The target is a DUF1877 family protein from the Terrabacteria group.

Target sequence: MATLMDLVAGETRDIVLAVSVDDVAGLSDPGRFVAHLPLGAGLDPTWLDLFSEACRIVTGSMEPPDFLDARRELDGGADLGERTIERVDRVWVEAVARVSDREVDRVAGRWIDLLDDEFGELPREEKPWIRELAGDLVTFARSARSAPDVLFAWSI

Starting nanobody, numbered sequentially along the chain: QVQLQESGGGLVQAGGSLRLSCAASGRTFSLYFVGWFRQAPGKEREFVAAVSRSSGSTYYADSVKGRFTISRDNAKNTVFLQMNSLKPEDTAVYYCAGMRSYGFVSNTESYDYWGKGTQVTVSS

Modelled complex:
């Protein structure tokens, strides 16, 4: 069973409802949500901790914090069966959004180095989509600045 | 739910060409990495090619680089595999698969949806 992770920017209630009924198509509807980034079948949330570290190394900033430390429980419970929904701290979103176009390629390269160190050397032929995802993380964060909320929905 | 349907398989002589199509149902097709896999009798299913959700990056197994081209037409919800310079070792059932999110493109476990397959037979 594949691990599913989604970052969604929009109205809290609308996101929670769409996740609770597993409305994947709805999450990607730009008329309903500001932004949506579906993340990795088979990826682990620690990938985003390493992404955060890559951003700090490249930009020389203390931000973003590790993604683990940037997630907060929603009021009224966050467990919707197999999926957990957490709020992403604005500090994380703003710091990722501030990664410049000039820096994105260096962030992606450093991220791949950190992933290689953590999980063993990744196949070279797979690295292009990781670079694409790094760019999409920055694009997501930039779009999410205008949204009322940013949520992370995931299951193991 | 996404349903995938392959077509375009058949019998062809070595050196020939075929074009496989993968038609998808569902309004979120443009959000999927789409891959082609193949399985010869008695062998494991192996990666052939994939195309990213944004029509950007393409990925190819070494055994097909330069001979096969993957492309997508999001307006038609269709992915194509143009297979040129076919060899008898290309004989297999070819499967279209969809990966809803980022993941390892050559790993069958990354793909959430699978077609029923189409037979390609290359005679010498």
């Amino acid at each position: 069973m594949a691990t599913l992770m989604d970052l969604v920017a929009g109205e809290t209630r609308d996101i929670v409802l769409a996740v609770s009924v597993d409305d994947v198509a709805g999450l990607s509807d730009p008329g309903r949500f500001v932004a949506h980034l579906p993340l990795g079948a088979g990826l682990d949330p620690t990938w985003l901790d390493l992404f955060s570290e890559a951003c700090r190394i490249v930009t020389g900033s203390m931000e973003p914090p590790d993604f683990l430390d940037a997630r907060r429980e929603l009021d009224g419970g966050a467990d919707l069966g197999e999926r957990t929904i957490e709020r992403v701290d604005r500090v994380w979103v703003e710091a990722v959004a501030r990664v410049s176009d000039r820096e994105v390629d260096r962030v992606a390269g450093r991220w791949i180095d950190l992933l290689d160190d953590e999980f063993g050397e990744l196949p070279r032929e797979e690295k292009p989509w990781i670079r694409e995802l790094a760019g999409d993380l920055v694009t997501f964060a930039r779009s999410a600045r205008s949204a009322p909320d940013v949520l992370f929905a995931w299951s193991i | 739910q996404v349903q995938l349907q392959e077509s375009g398989g058949g019998l062809v002589q070595a050196g020939g060409s075929l074009r496989l199509s993968c038609a998808a149902s569902g309004r979120t097709f443009s959000l999927y990495f789409v891959g082609w896999f193949r399985q010869a009798p008695g062998k494991e299913r192996e990666f052939v090619a994939a195309v990213s959700r944004s029509s950007g990056s393409t990925y190819y197994a070494d055994s097909v680089k330069g001979r096969f081209t993957i492309s997508r037409d999001n307006a038609k919800n269709t992915v194509f595999l143009q297979m040129n310079s076919l060899k008898p070792e290309d004989t297999a059932v070819y499967y279209c698969a969809g990966m809803r999110s980022y993941g390892f493109v050559s790993n069958t476990e990354s793909y959430d949806y699978w077609g029923k397959g189409t037979q390609v037979t290359v005679s010498s």

All structures and binding effects here come from computation rather than measurement.

The first mutant combines Y102R and F104G in the nanobody's CDR3, and its predicted affinity is far lower. In the starting design, our initial baseline, Tyr102 lies against the target's Trp129, Glu132 and Leu133 and hydrogen-bonds to Asp136. The binder's Phe104 nestles among target residues Trp47, Leu122, Glu126 and Trp129. With both rings gone, no reliable complex emerges, though either substitution could be responsible.

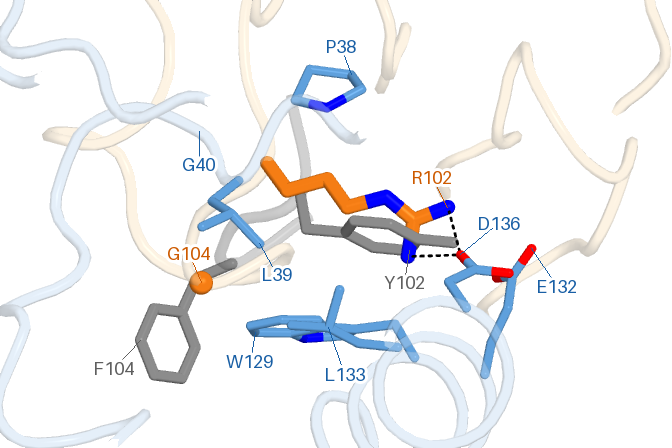
Y102R and F104G near target Trp129, Leu133 and Asp136, with old side chains gray, new ones orange and target residues blue. In every panel, a dashed line is a polar contact in that particular model; only those that persist from model to model count as bonds in the text.

With Y59F in CDR2 and S101E in CDR3, computed binding goes down. Phe59 still touches the target's Pro128 and Trp129 but lacks tyrosine's hydrogen bond to the Trp129 backbone. Glu101 likewise stays against target Pro38 and Leu39 while losing serine's bonds to the Leu39 and Ala41 backbone. Each substitution removes a bonding hydroxyl, so both may contribute.

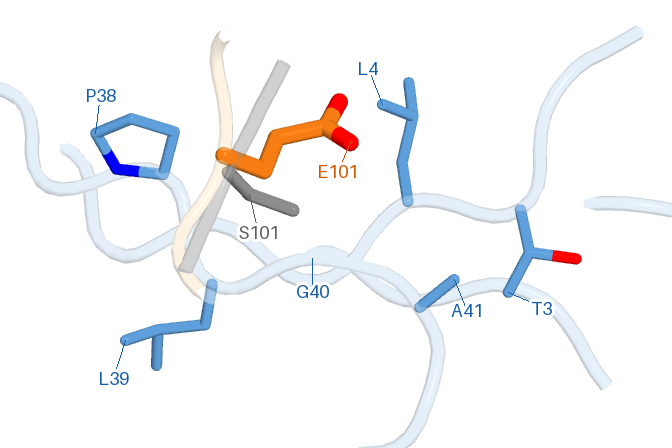
S101E beside target Pro38, Leu39, Gly40 and Ala41.

F104K, alone in CDR3, ranks far lower. The phenylalanine's contacts with target Trp47, Leu122 and Trp129 give way to an uncertain placement of the whole binder. This largely greasy pocket probably suits a ring much better than a charge that needs water around it.

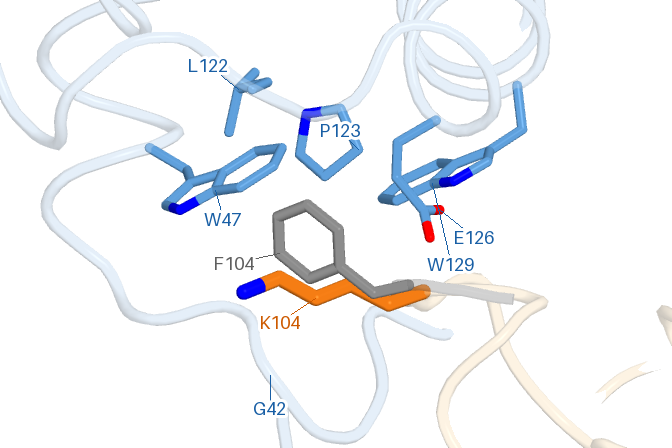
F104K among target Trp47, Leu122, Glu126 and Trp129.

One position along, V105K brings a large predicted loss. Val105 uses its backbone to hydrogen-bond with the target's Glu126. Lysine could in principle do the same, yet the mutant has no dependable binding position, which that contact alone doesn't explain.

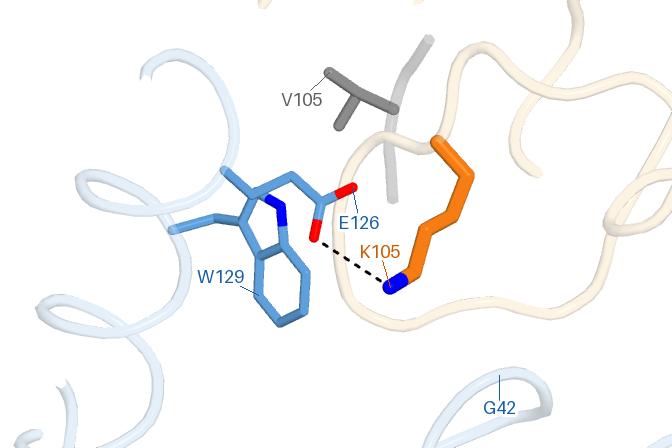
V105K near target Gly42, Glu126 and Trp129.

Pairing S54Q in CDR2 with S106R in CDR3 leaves predicted affinity about the same. Arg106 keeps the backbone bond to target Glu126, replaces serine's side-chain bond with a salt bridge, and reaches Glu125. Gln54 loses a faint contact with target Glu132, while the binder's Ser52 gains a bond to it and Tyr59 stops packing against target Trp129. These changes may cancel out, and the starting design remains the baseline.

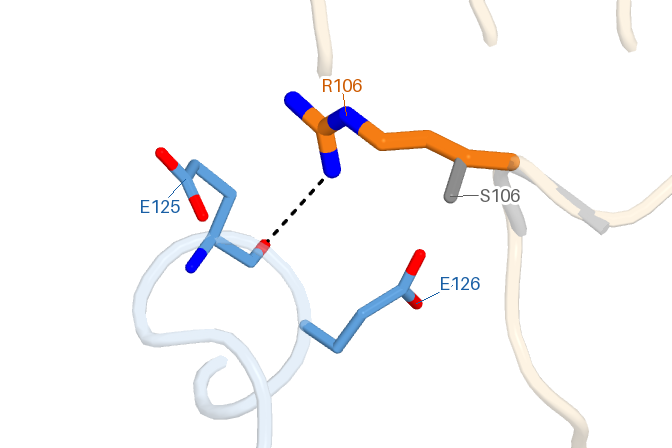
S106R alongside target Glu125 and Glu126.

Predicted binding is much weaker with L31V in CDR1 and G103W in CDR3. Leu31 only grazes the target's Ser28, whereas the Gly103 backbone hydrogen-bonds to its Trp129. The mutant yields no trustworthy complex. Crowding by the bulky tryptophan is a plausible cause, but the two substitutions aren't tested separately.

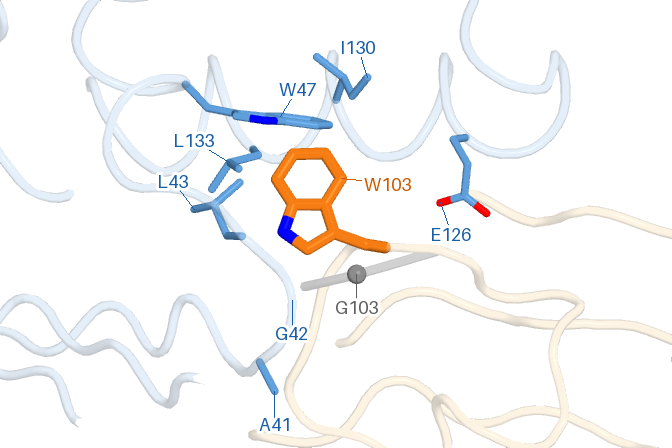
G103W near target Leu43, Trp47, Ile130 and Leu133.

S30T in CDR1 and S110P in CDR3 together rank higher and become the new baseline. Binder position 30 makes no lasting contact before or after, and position 110 just brushes target Ala41 either way. Elsewhere, the binder's Arg53 leaves target Pro38, and hydrogen bonds to the target backbone at Leu39 and Gly40 disappear. Proline may usefully stiffen the loop, but the contacts don't account for the gain.

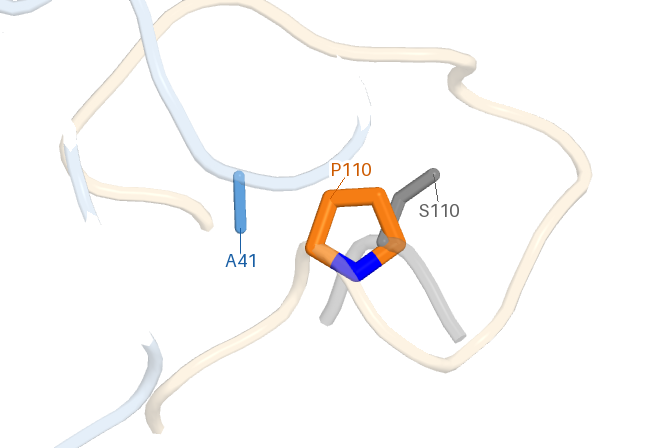
S110P next to target Ala41.

Adding F29V in CDR1 and F104D in CDR3 sends computed binding sharply down. The baseline's Phe29 rests on target Ala25 and its Phe104 occupies the pocket by target Trp47 and Trp129, but the mutant can't be placed reliably. Aspartate likely suits that pocket as poorly as lysine does, although F29V may share the blame.

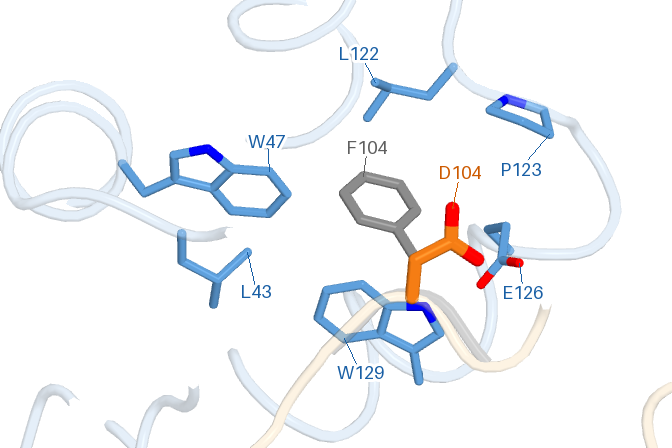
F104D overlaid on the earlier design's pose, near target Trp47, Leu122 and Trp129.

For Y102R by itself in CDR3, predicted affinity is far lower. Tyrosine lies along the target helix carrying Trp129, Glu132 and Leu133 and bonds to Asp136, while arginine gives no convincing complex. A positive charge might look attractive beside two acidic residues, but it apparently can't replace the ring's fit.

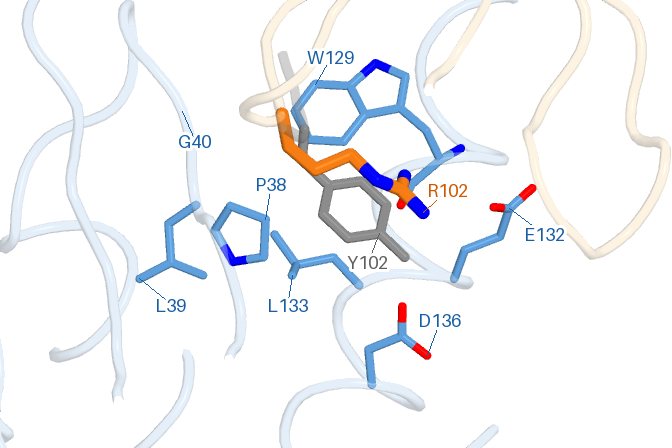
Y102R overlaid on the earlier design's pose, near target Trp129, Glu132, Leu133 and Asp136.

R100N, also in CDR3, produces a predicted gain and joins the baseline. Arginine leans on target Val24, whereas the shorter asparagine only skims Ala25 and Pro38. New contacts appear in CDR1, where Arg27 forms a salt bridge with the target's Asp29, and Phe29 settles against target Asp29 and Pro30. Removing a long, charged side chain may let the neighboring loop sit more comfortably.

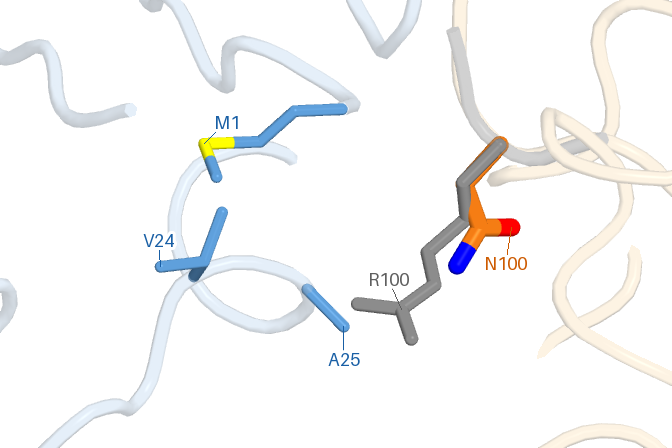
R100N near target Met1, Val24 and Ala25.

With Y59D in CDR2, predicted binding is weaker. Aspartate keeps contact with the target's Glu125 and Pro128 but loses both the packing and the backbone hydrogen bond at Trp129. New contacts, including a salt bridge from binder Asp62 to target Arg124, don't compensate. A short acid probably lacks tyrosine's reach and sits uneasily beside this glutamate-rich helix.

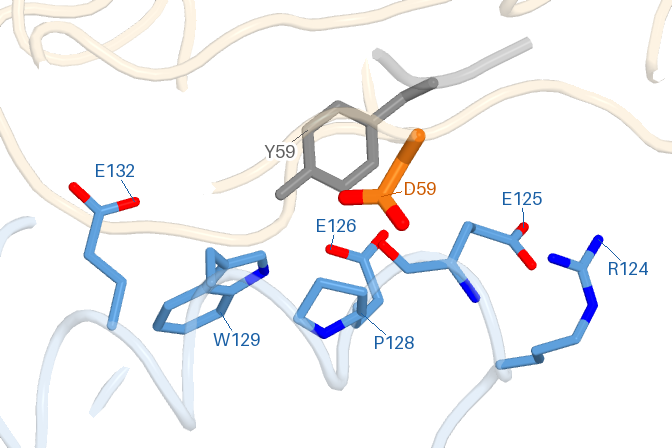
Y59D beside target Glu125, Pro128 and Trp129.

The CDR3 pair E109M and Y113K ranks far lower. Binder position 109 has no persistent target contact in either form, and Lys113 loses tyrosine's light touch on target Ala25. The CDR1 contacts with target Asp29 and Pro30 also vanish. The effect may be indirect, through the way these residues support the loops.

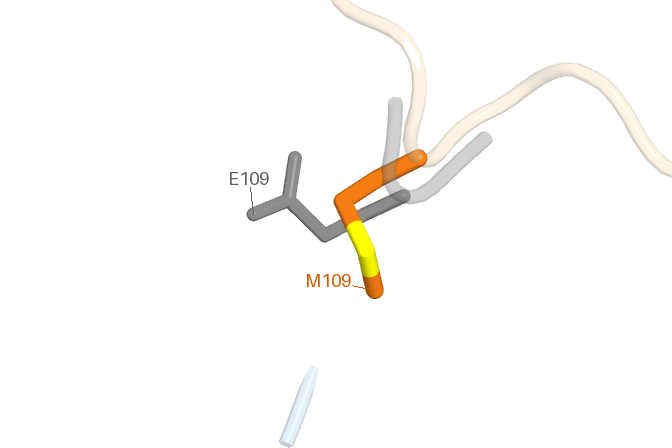
E109M, with no target residue close enough to draw.

F29D in CDR1 plus R53S in CDR2 makes computed binding go up, and both enter the baseline. The binder's new Asp29 gives up phenylalanine's contacts with target Ser28, Asp29 and Pro30, and the salt bridge from binder Arg27 goes too. Position 53 has no stable contact before or after. In CDR3, however, Ser101 gains packing against target Leu39, and Phe104 against target Leu43. Loosening the edge of the interface may let its center seat better.

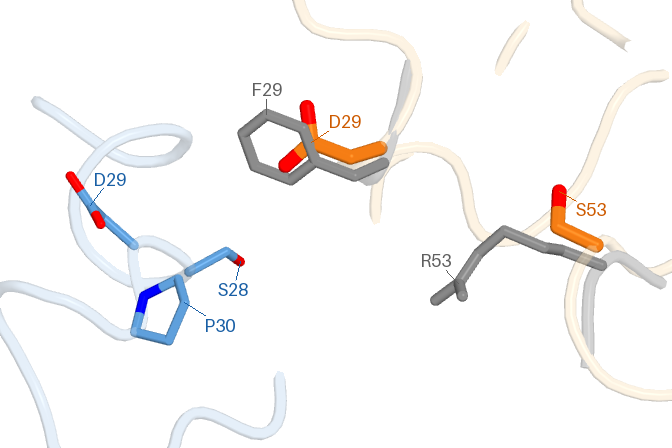
F29D and R53S, with target Ser28, Asp29 and Pro30.

Y102F in CDR3 is a predicted loss. Phenylalanine preserves the ring's contacts and the backbone bonds to target Pro38 and Gly40, but cannot hydrogen-bond to Asp136. The binder's Ser57 also loses its bond to target Glu132. The drop is milder than with arginine, suggesting that the ring provides the fit and the hydroxyl adds to it.

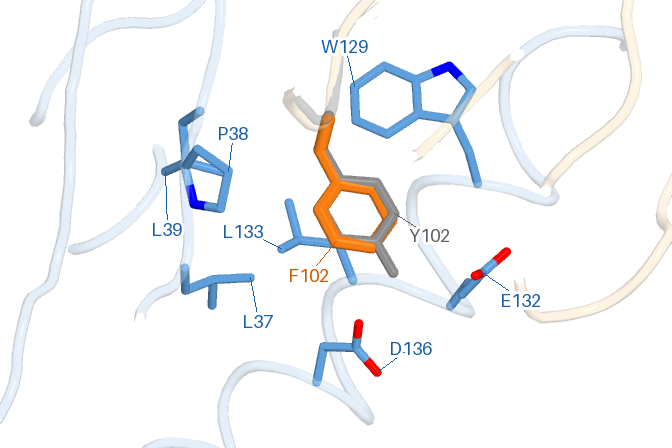
Y102F among target Leu37, Trp129, Leu133 and Asp136.

When G103A and V105Y are combined in CDR3, predicted affinity is much lower. The original residues make backbone hydrogen bonds to target Trp129 and Glu126, respectively, and the mutant finds no well-defined position. Both substitutions add bulk beside the binder's Phe104, so either could distort a closely fitting turn.

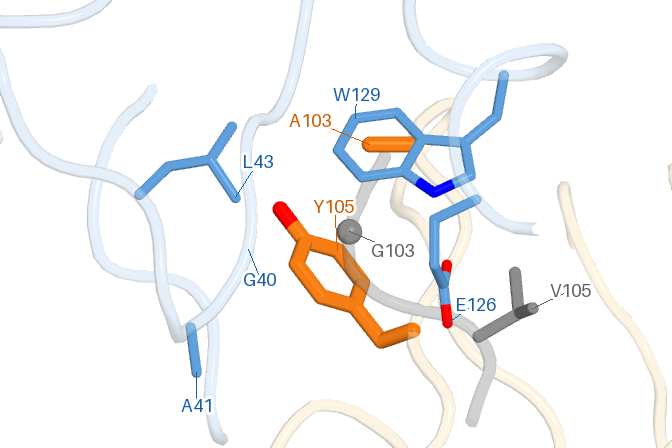
G103A and V105Y overlaid on the earlier design's pose, near target Leu43, Glu126 and Trp129.

Y32D in CDR1 with Y102F in CDR3 makes predicted binding far weaker. In the baseline, Tyr32 rests against target Pro38 and Tyr102 bonds to target Asp136, but the mutant gives no reliable complex. Since Y102F alone keeps its place on the target, Y32D appears to add real damage, perhaps by removing a ring that covers the proline.

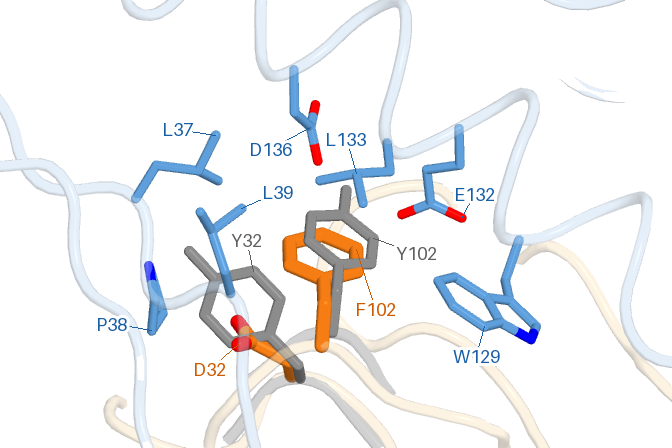
Y32D and Y102F, with target Pro38, Trp129 and Asp136.

The best design carries F29D, S30T, R53S, R100N and S110P, and ranks far higher than the start, with a confidently predicted interface.

Final sequence: QVQLQESGGGLVQAGGSLRLSCAASGRTDTLYFVGWFRQAPGKEREFVAAVSSSSGSTYYADSVKGRFTISRDNAKNTVFLQMNSLKPEDTAVYYCAGMNSYGFVSNTEPYDYWGKGTQVTVSS

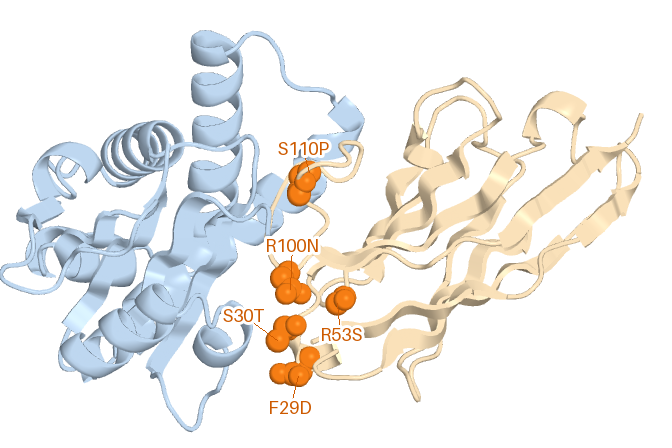
The whole final complex, with the target pale blue, the binder pale orange and side chains that differ from the start as orange spheres.

For this target, the predictions favor keeping binder residues 101 to 106 as the core of the interface. Position 102 does best with tyrosine, its ring against target Trp129 and Leu133 and its hydroxyl reaching Asp136. Position 104 favors a hydrophobic ring among target Leu43, Trp47 and Trp129. Around them, the binder's compact Ser101, Gly103, Val105 and Ser106 supply hydrogen bonds, though position 106 also appears to tolerate arginine.

Outside that loop, the favored binder keeps Tyr32 on target Pro38, Phe33 and Tyr59 on target Trp129, and the CDR2 serines bonded to target Glu132. The predicted gains come from the periphery, including a shorter, neutral residue at position 100. The models argue against putting charges in place of the central aromatics, removing bonding hydroxyls or enlarging the residues flanking Phe104. They also counsel care with Glu109 and Tyr113, whose joint replacement is costly despite how little they touch the target.